# Mutating a minibinder against a phage integrase

The target was a phage integrase from an unclassified Synechococcus, or possibly one domain of it.

Target sequence: MSKQPKNSQPKSSIYALQDSEILELLAALPQSTMGRRYGFAFQLMATYGLRAAELRYLQVRNQESELWLRARRHGTEHSFRSSESCKLEAVPVVNIDGIPQEWNLVARVAMGERLPPLGSDSEASQHLESYLNDRPVWREVQNKALRFGEQAMVNSFRQRYACTAHNLCDTDGSTDTQL

Starting minibinder, 68 residues: MERIRRLMRALLEVPPGEEFQDLAAELYLELKAAGSKDADRQELVRTIFEKGEDVELVRRIIRIILAQ

This is the structural model for those sequences.
Amino acid sequence: MSKQPKNSQPKSSIYALQDSEILELLAALPQSTMGRRYGFAFQLMATYGLRAAELRYLQVRNQESELWLRARRHGTEHSFRSSESCKLEAVPVVNIDGIPQEWNLVARVAMGERLPPLGSDSEASQHLESYLNDRPVWREVQNKALRFGEQAMVNSFRQRYACTAHNLCDTDGSTDTQL
Amino acid sequence: MERIRRLMRALLEVPPGEEFQDLAAELYLELKAAGSKDADRQELVRTIFEKGEDVELVRRIIRIILAQ
């Protein structure tokens, strides 16, 4: 049994990472400054459904209890989500026993933990993908995604969020995309 | 004017620490984007990726490249 069959995939054919694949990838990162920074980026994308370009526009509010995405100037990434800042909701990654992983991401953003180099807004996905492409574990995920006729890419961390949030909704049989 | 060579020179002068690692990560990405087939540059990419905390090793490879 490879995946939950309730996955109402968007028409984009982007592979949604399984939580076990996220955990395996994170465990395979080097225990180095660079590995920790990329791990932080991937944890944020998976947990909050963020695009790569959104990572540097995070704000902490309400005494370190809330994570928000800033509104930003309309630019090379067109519009992110809206002209207003929006509060982000966590969907924690869970281990094989269903236990939510406690990564303390809001606190780590509040403390200013550094992100990996993202370049411009339009370069951010490519920069993260370049790092992923050097990981053997990532290549295994890419091969698995191809067997489903899908593409694993850095946005697959965000796609995990979208698919997991949809499955938590009590809307059996629905194919609507929540994003 | 080659940004890669400027990053390499900066890595020879910046003290080890957070700034070194910031510049090393940028150099890594620039080298990957350039797609060079030069063996020393490819070794530098691997060294930053695998052993970036070993500042002296990274610098040694940079010196070899810049001496050419």

The site on the target comprised helical residues T33, M34, R36, R37, Y38, H127, S130, Y131 and D134, together with loop residues P30, S32, R114, P117 and R135.

Every structure and effect described here came from computational prediction, not measurement. Each trial mutated the current lead, meaning the best design up to that point, and was judged against it.

## Trial 1: L29V

In predicted binding, the L29V variant was improved. The starting design had no reliable placement on the target, whereas V29, on the binder's second helix, rested against target P117 and H127. The shorter side chain may have let the helix settle against these rings. L29V was carried forward.

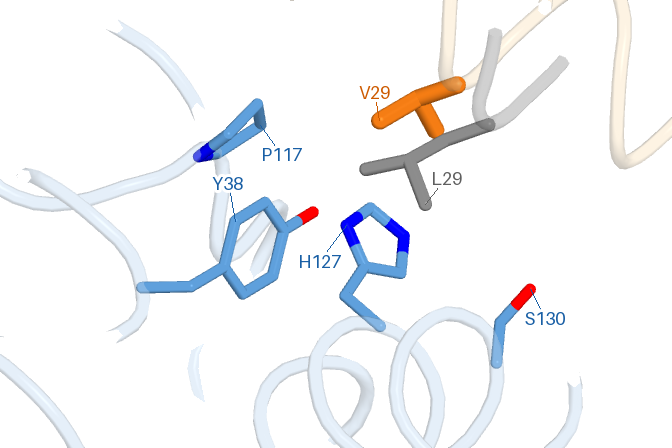
L29V near target Y38, P117, H127 and S130, with the old side chain gray, the new one orange and target residues blue. Throughout, dashed lines are the polar contacts of just the one model drawn; the text counts only contacts that most of the models share.

## Trial 2: E18Q and A25P

Modelled binding deteriorated after E18Q and A25P. On helix 2, binder E18 had formed a salt bridge with target R114, and A25 had nestled against target M34 and P117. The variant could not be placed with confidence. Either the lost charge or a proline distorting the helix could have been responsible.

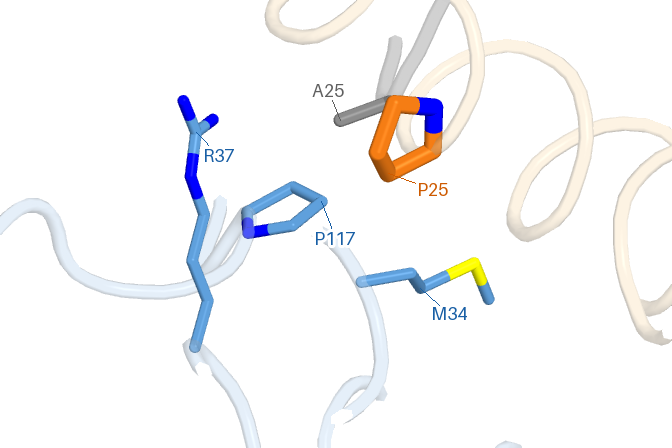
A25P with target M34, R37 and P117.

## Trial 3: E50A and E53L

Following E50A and E53L, predicted binding was greatly reduced, and no dependable complex emerged. Binder E50, on helix 3, had only grazed target P30 and S32. Loop residue E53 had lain against target S32 and T33, hydrogen-bonded to the T33 backbone and side chain, and paired with target R36. Leucine cannot make those polar bonds, a plausible cause, although the mutations were not separated.

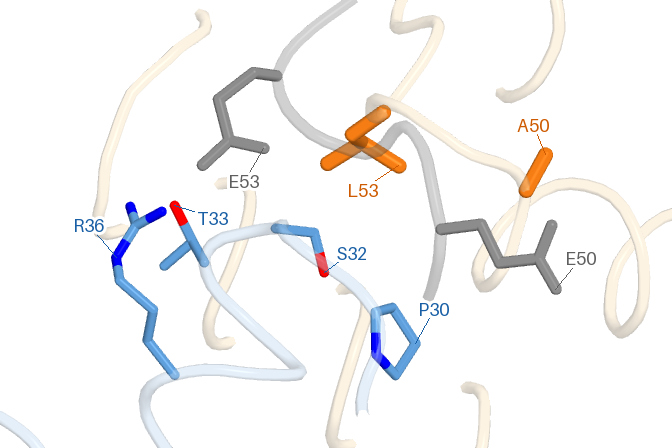
E53L and E50A with target P30, S32, T33 and R36.

## Trial 4: Q21R and F49L

With Q21R and F49L, the binder was predicted to underperform the current lead. Q21, on helix 2, had leaned on target T33. F49, on helix 3, had fitted among target P30, M34, Y131 and R135, its backbone hydrogen-bonding to target S32. The variant's position was uncertain. Leucine may have filled that space less well, or arginine may have suited its surroundings poorly.

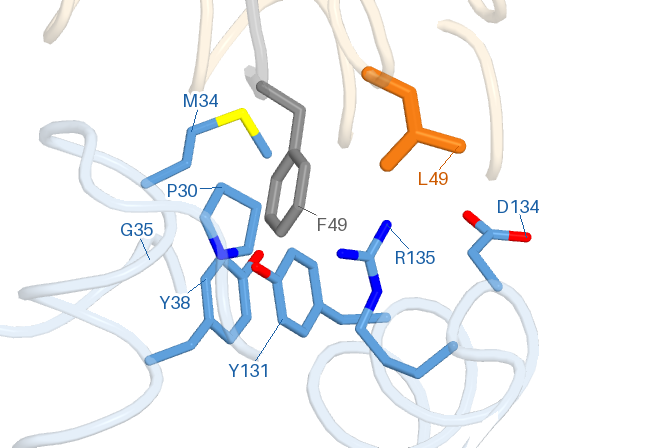
F49L with target P30, M34, G35, Y38, Y131, D134 and R135.

## Trial 5: D22A

The computed consequence of D22A for complex formation was a large loss. From helix 2, binder D22 had made salt bridges to target R37 and R114, and with alanine there the binder found no convincing position. A carboxylate shared between these arginines appeared to anchor the helix.

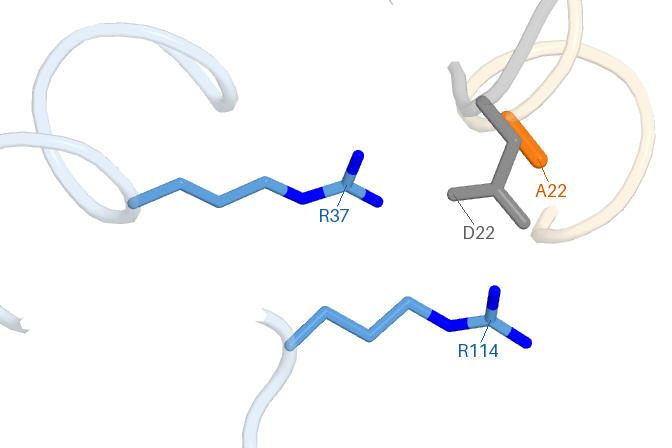
D22A with target R37 and R114.

## Trial 6: E50P

The E50P variant was severely impaired in predicted binding and had no well-defined placement. Binder E50's glancing contacts with target P30 and S32 hardly explained so much. Proline, which lacks a backbone amide hydrogen, may instead have disturbed helix 3 and displaced the binder's neighbouring F49 and E53.

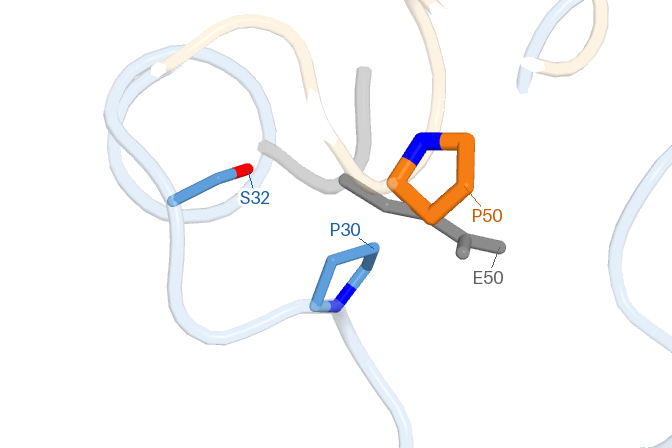
E50P with target P30 and S32.

## Trial 7: A25F

Computed binding deteriorated sharply after A25F. The methyl group of binder A25 had sat against target M34 and P117, while the phenylalanine variant could not be reliably positioned. Although those neighbours are nonpolar, there was probably too little room for a ring.

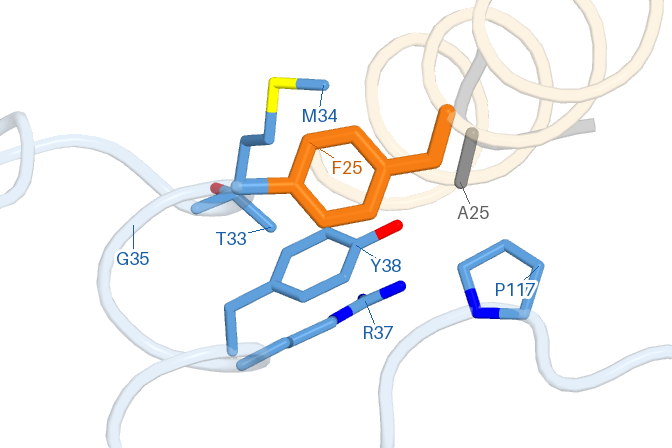
A25F with target T33, M34, G35, R37, Y38 and P117.

## Trial 8: A25V

Following A25V, expected binding was much reduced, again without a trustworthy complex. Valine adds only two methyl groups to alanine, which suggested a very close approach to target M34 and P117. Its lower preference for helices may also have contributed.

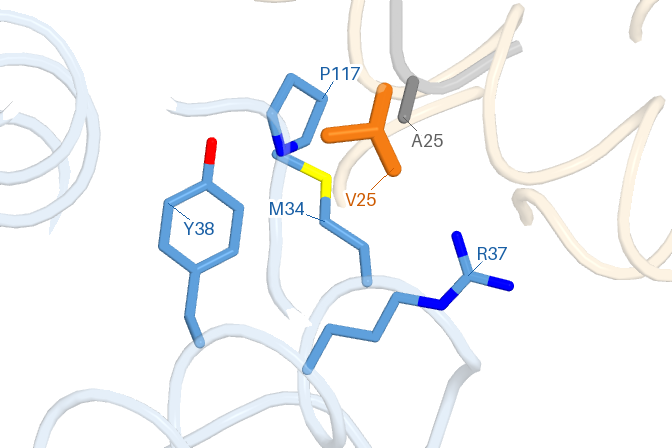
A25V with target M34, R37, Y38 and P117.

## Trial 9: I48A

The I48A binder fell short of the current lead in the prediction, and its placement became uncertain. Binder I48, on helix 3, had merely brushed target M34, so direct contact explained little. Isoleucine may have supported the packing of the binder's own helices.

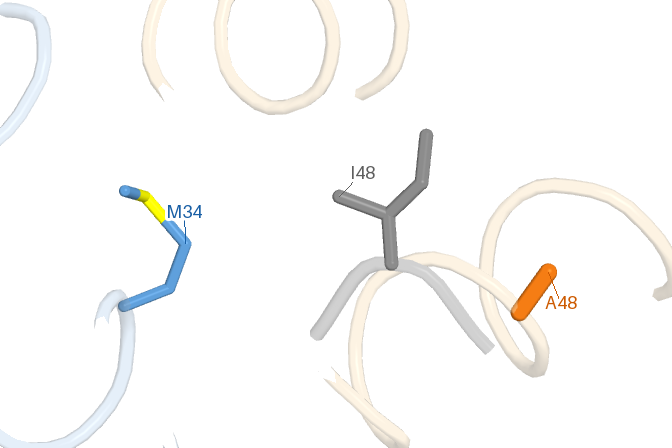
I48A with target M34.

## Trial 10: Y28R

Y28R brought a large loss in modelled complex formation. Binder Y28, on helix 2, had lain against target M34, whereas the arginine variant had no settled position. A flexible, charged side chain was presumably a poor substitute for an aromatic ring beside methionine.

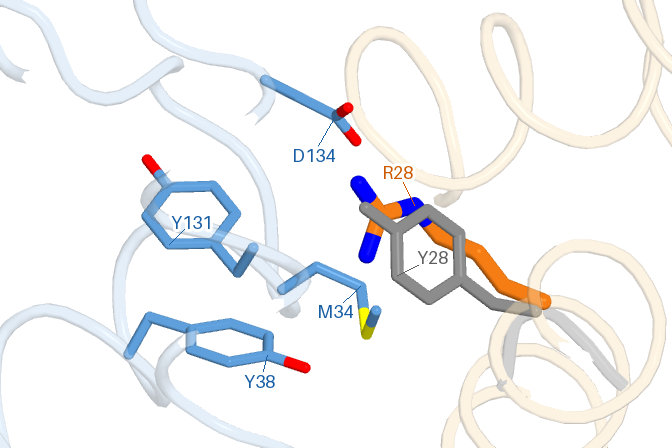
Y28R, laid onto the earlier design's pose, with target M34, Y38, Y131 and D134.

## Trial 11: Q21R

In computed binding, the Q21R variant was strongly impaired. Binder Q21 had rested on target T33, and no reliable arrangement survived its replacement. Arginine may have been too long, or repelled by this arginine-rich site. Q21R could therefore have accounted for the loss in trial 4, leaving the effect of F49L unresolved.

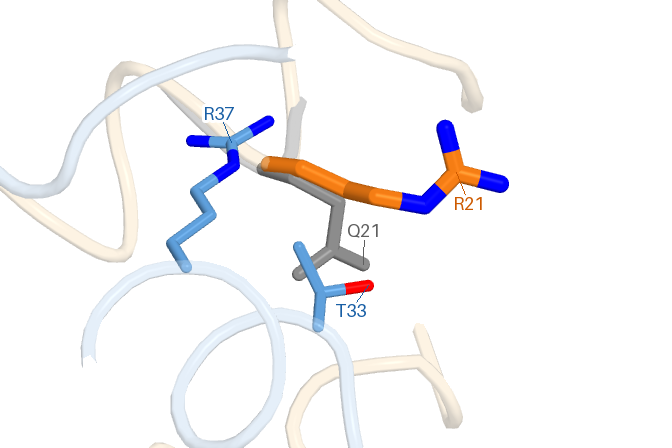
Q21R with target T33 and R37.

## Trial 12: Y28W

Predicted binding remained comparable after Y28W. Binder W28 kept tyrosine's contact with target M34 and also reached target Y131, to no clear advantage. The position seemed to accept either aromatic side chain, in contrast to arginine. The current lead retained Y28.

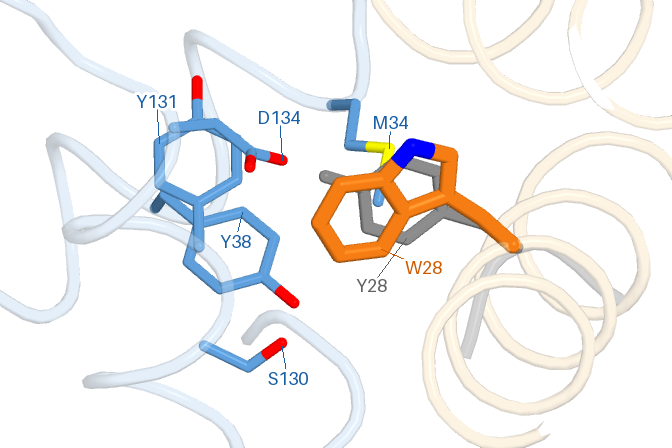
Y28W with target M34, Y38, S130, Y131 and D134.

## Trial 13: F49D and V58I

Following F49D and V58I, modelled binding was greatly enhanced. Binder D49 gave up phenylalanine's packing against target P30 and M34, but kept the backbone hydrogen bond to target S32 and the contact with target Y131. It added a hydrogen bond to Y131 and formed a salt bridge with target R135. Elsewhere, binder Y28 gained a hydrogen bond to target D134, and binder I48 settled onto M34.

Residue 58, on helix 4, made no lasting target contact as either valine or isoleucine. Aspartate's polar partnerships thus offered the more visible explanation, but an effect of V58I within the binder could not be excluded. Both mutations were carried forward.

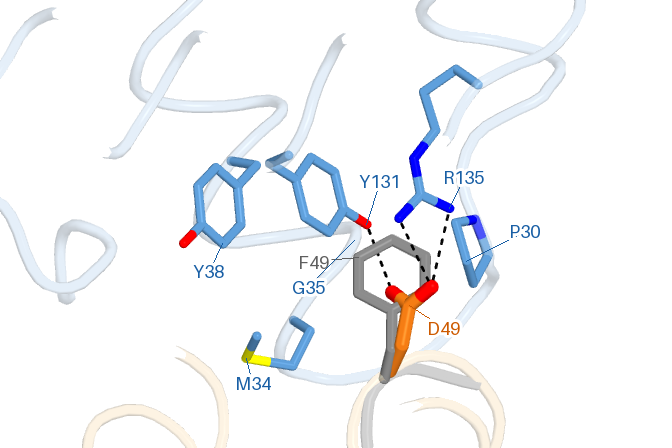
F49D with target P30, M34, G35, Y38, Y131 and R135.

## Trial 14: K32L

With K32L, the binder was computed to underperform the current lead. Binder K32, on helix 2, had hydrogen-bonded to the backbone and side chain of target S130 and formed a salt bridge with target D134. Leucine only skimmed S130.

Binder Y28 switched its hydrogen bond from D134 to target R135, and binder A25 gained contact with target M34. Binder D49 lost its packing against target Y131 and lay near the similarly charged D134. Lysine may therefore have both secured this edge and offset the neighbouring acids.

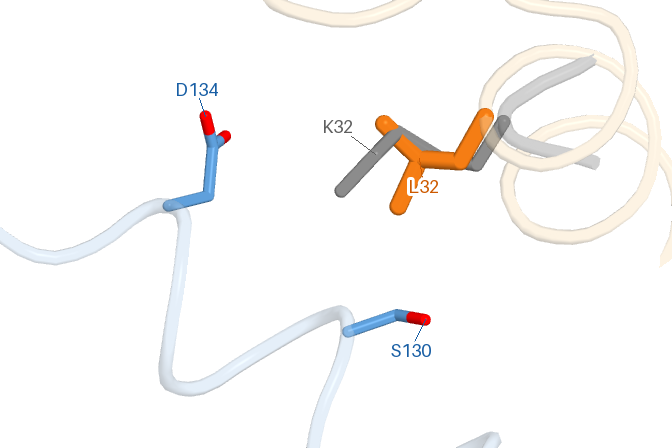
K32L with target S130 and D134.

## Trial 15: D49W

For predicted complex formation, D49W meant a large loss. Binder W49 lay against target Y131 and R135, but the salt bridge and the hydrogen bonds to target S32 and Y131 were gone. Aromatic bulk apparently could not replace those polar interactions, consistent with trial 13.

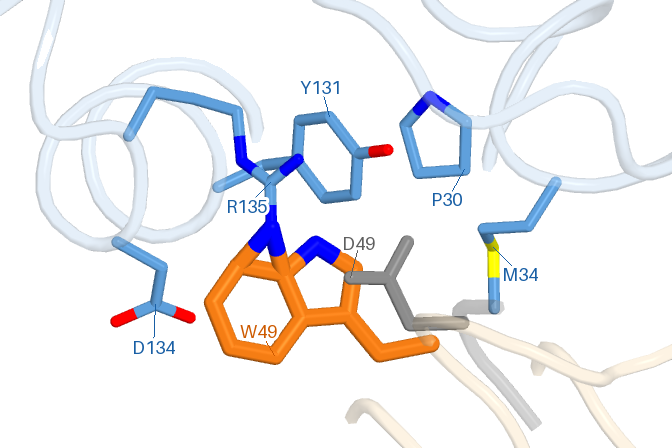
D49W with target P30, M34, Y131, D134 and R135.

## Trial 16: D22W and A25D

The variant carrying D22W and A25D was greatly impaired in modelled binding. Binder W22 rested on target R114, forfeiting the salt bridges to target R37 and R114. Binder D25 kept contact with target P117, touched target M34 and paired with R37, while binder I48 lost its packing against M34. The new salt bridge evidently did not compensate, though either the missing anchor or crowding at position 25 could have caused the loss.

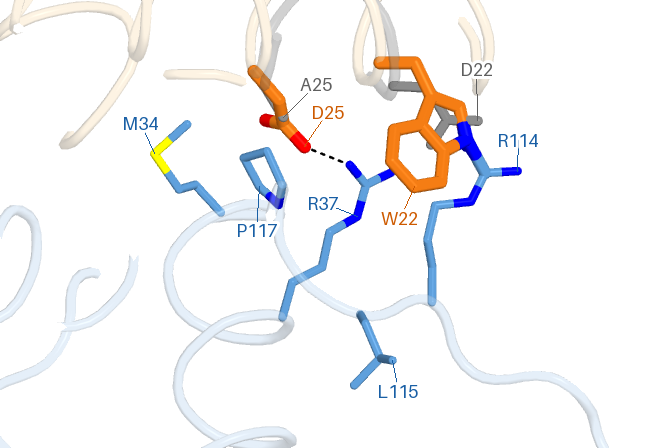
A25D and D22W with target M34, R37, R114, L115 and P117.

## The design with L29V, F49D and V58I

The best design came from trial 13 and was predicted to bind far better than the start, with a confidently modelled interface.

Final sequence: MERIRRLMRALLEVPPGEEFQDLAAELYVELKAAGSKDADRQELVRTIDEKGEDVELIRRIIRIILAQ

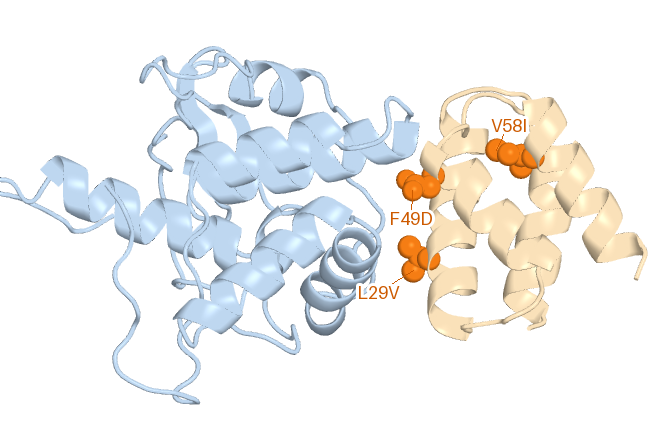
The whole final complex, with the target pale blue, the binder pale orange and the side chains changed by L29V, F49D and V58I as orange spheres.

## What this target wants from a binder

The predictions favored acidic side chains facing the target's arginines: binder D22 with R37 and R114, E18 with R37 in the final complex, D49 with R135, and E53 with R36. The last two also hydrogen-bonded to target Y131 and T33, respectively. Beside target S130 and D134 the preference reversed, favoring lysine at binder position 32.

Around target M34 and P117, fit appeared to matter most. The favored binder had a small alanine at 25, tyrosine or tryptophan at 28, valine rather than leucine at 29, and isoleucine rather than alanine at 48. The predictions argued against enlarging residue 25, putting arginine at 21 or 28, introducing proline into the interface helices, and exchanging the salt-bridging side chains for nonpolar ones.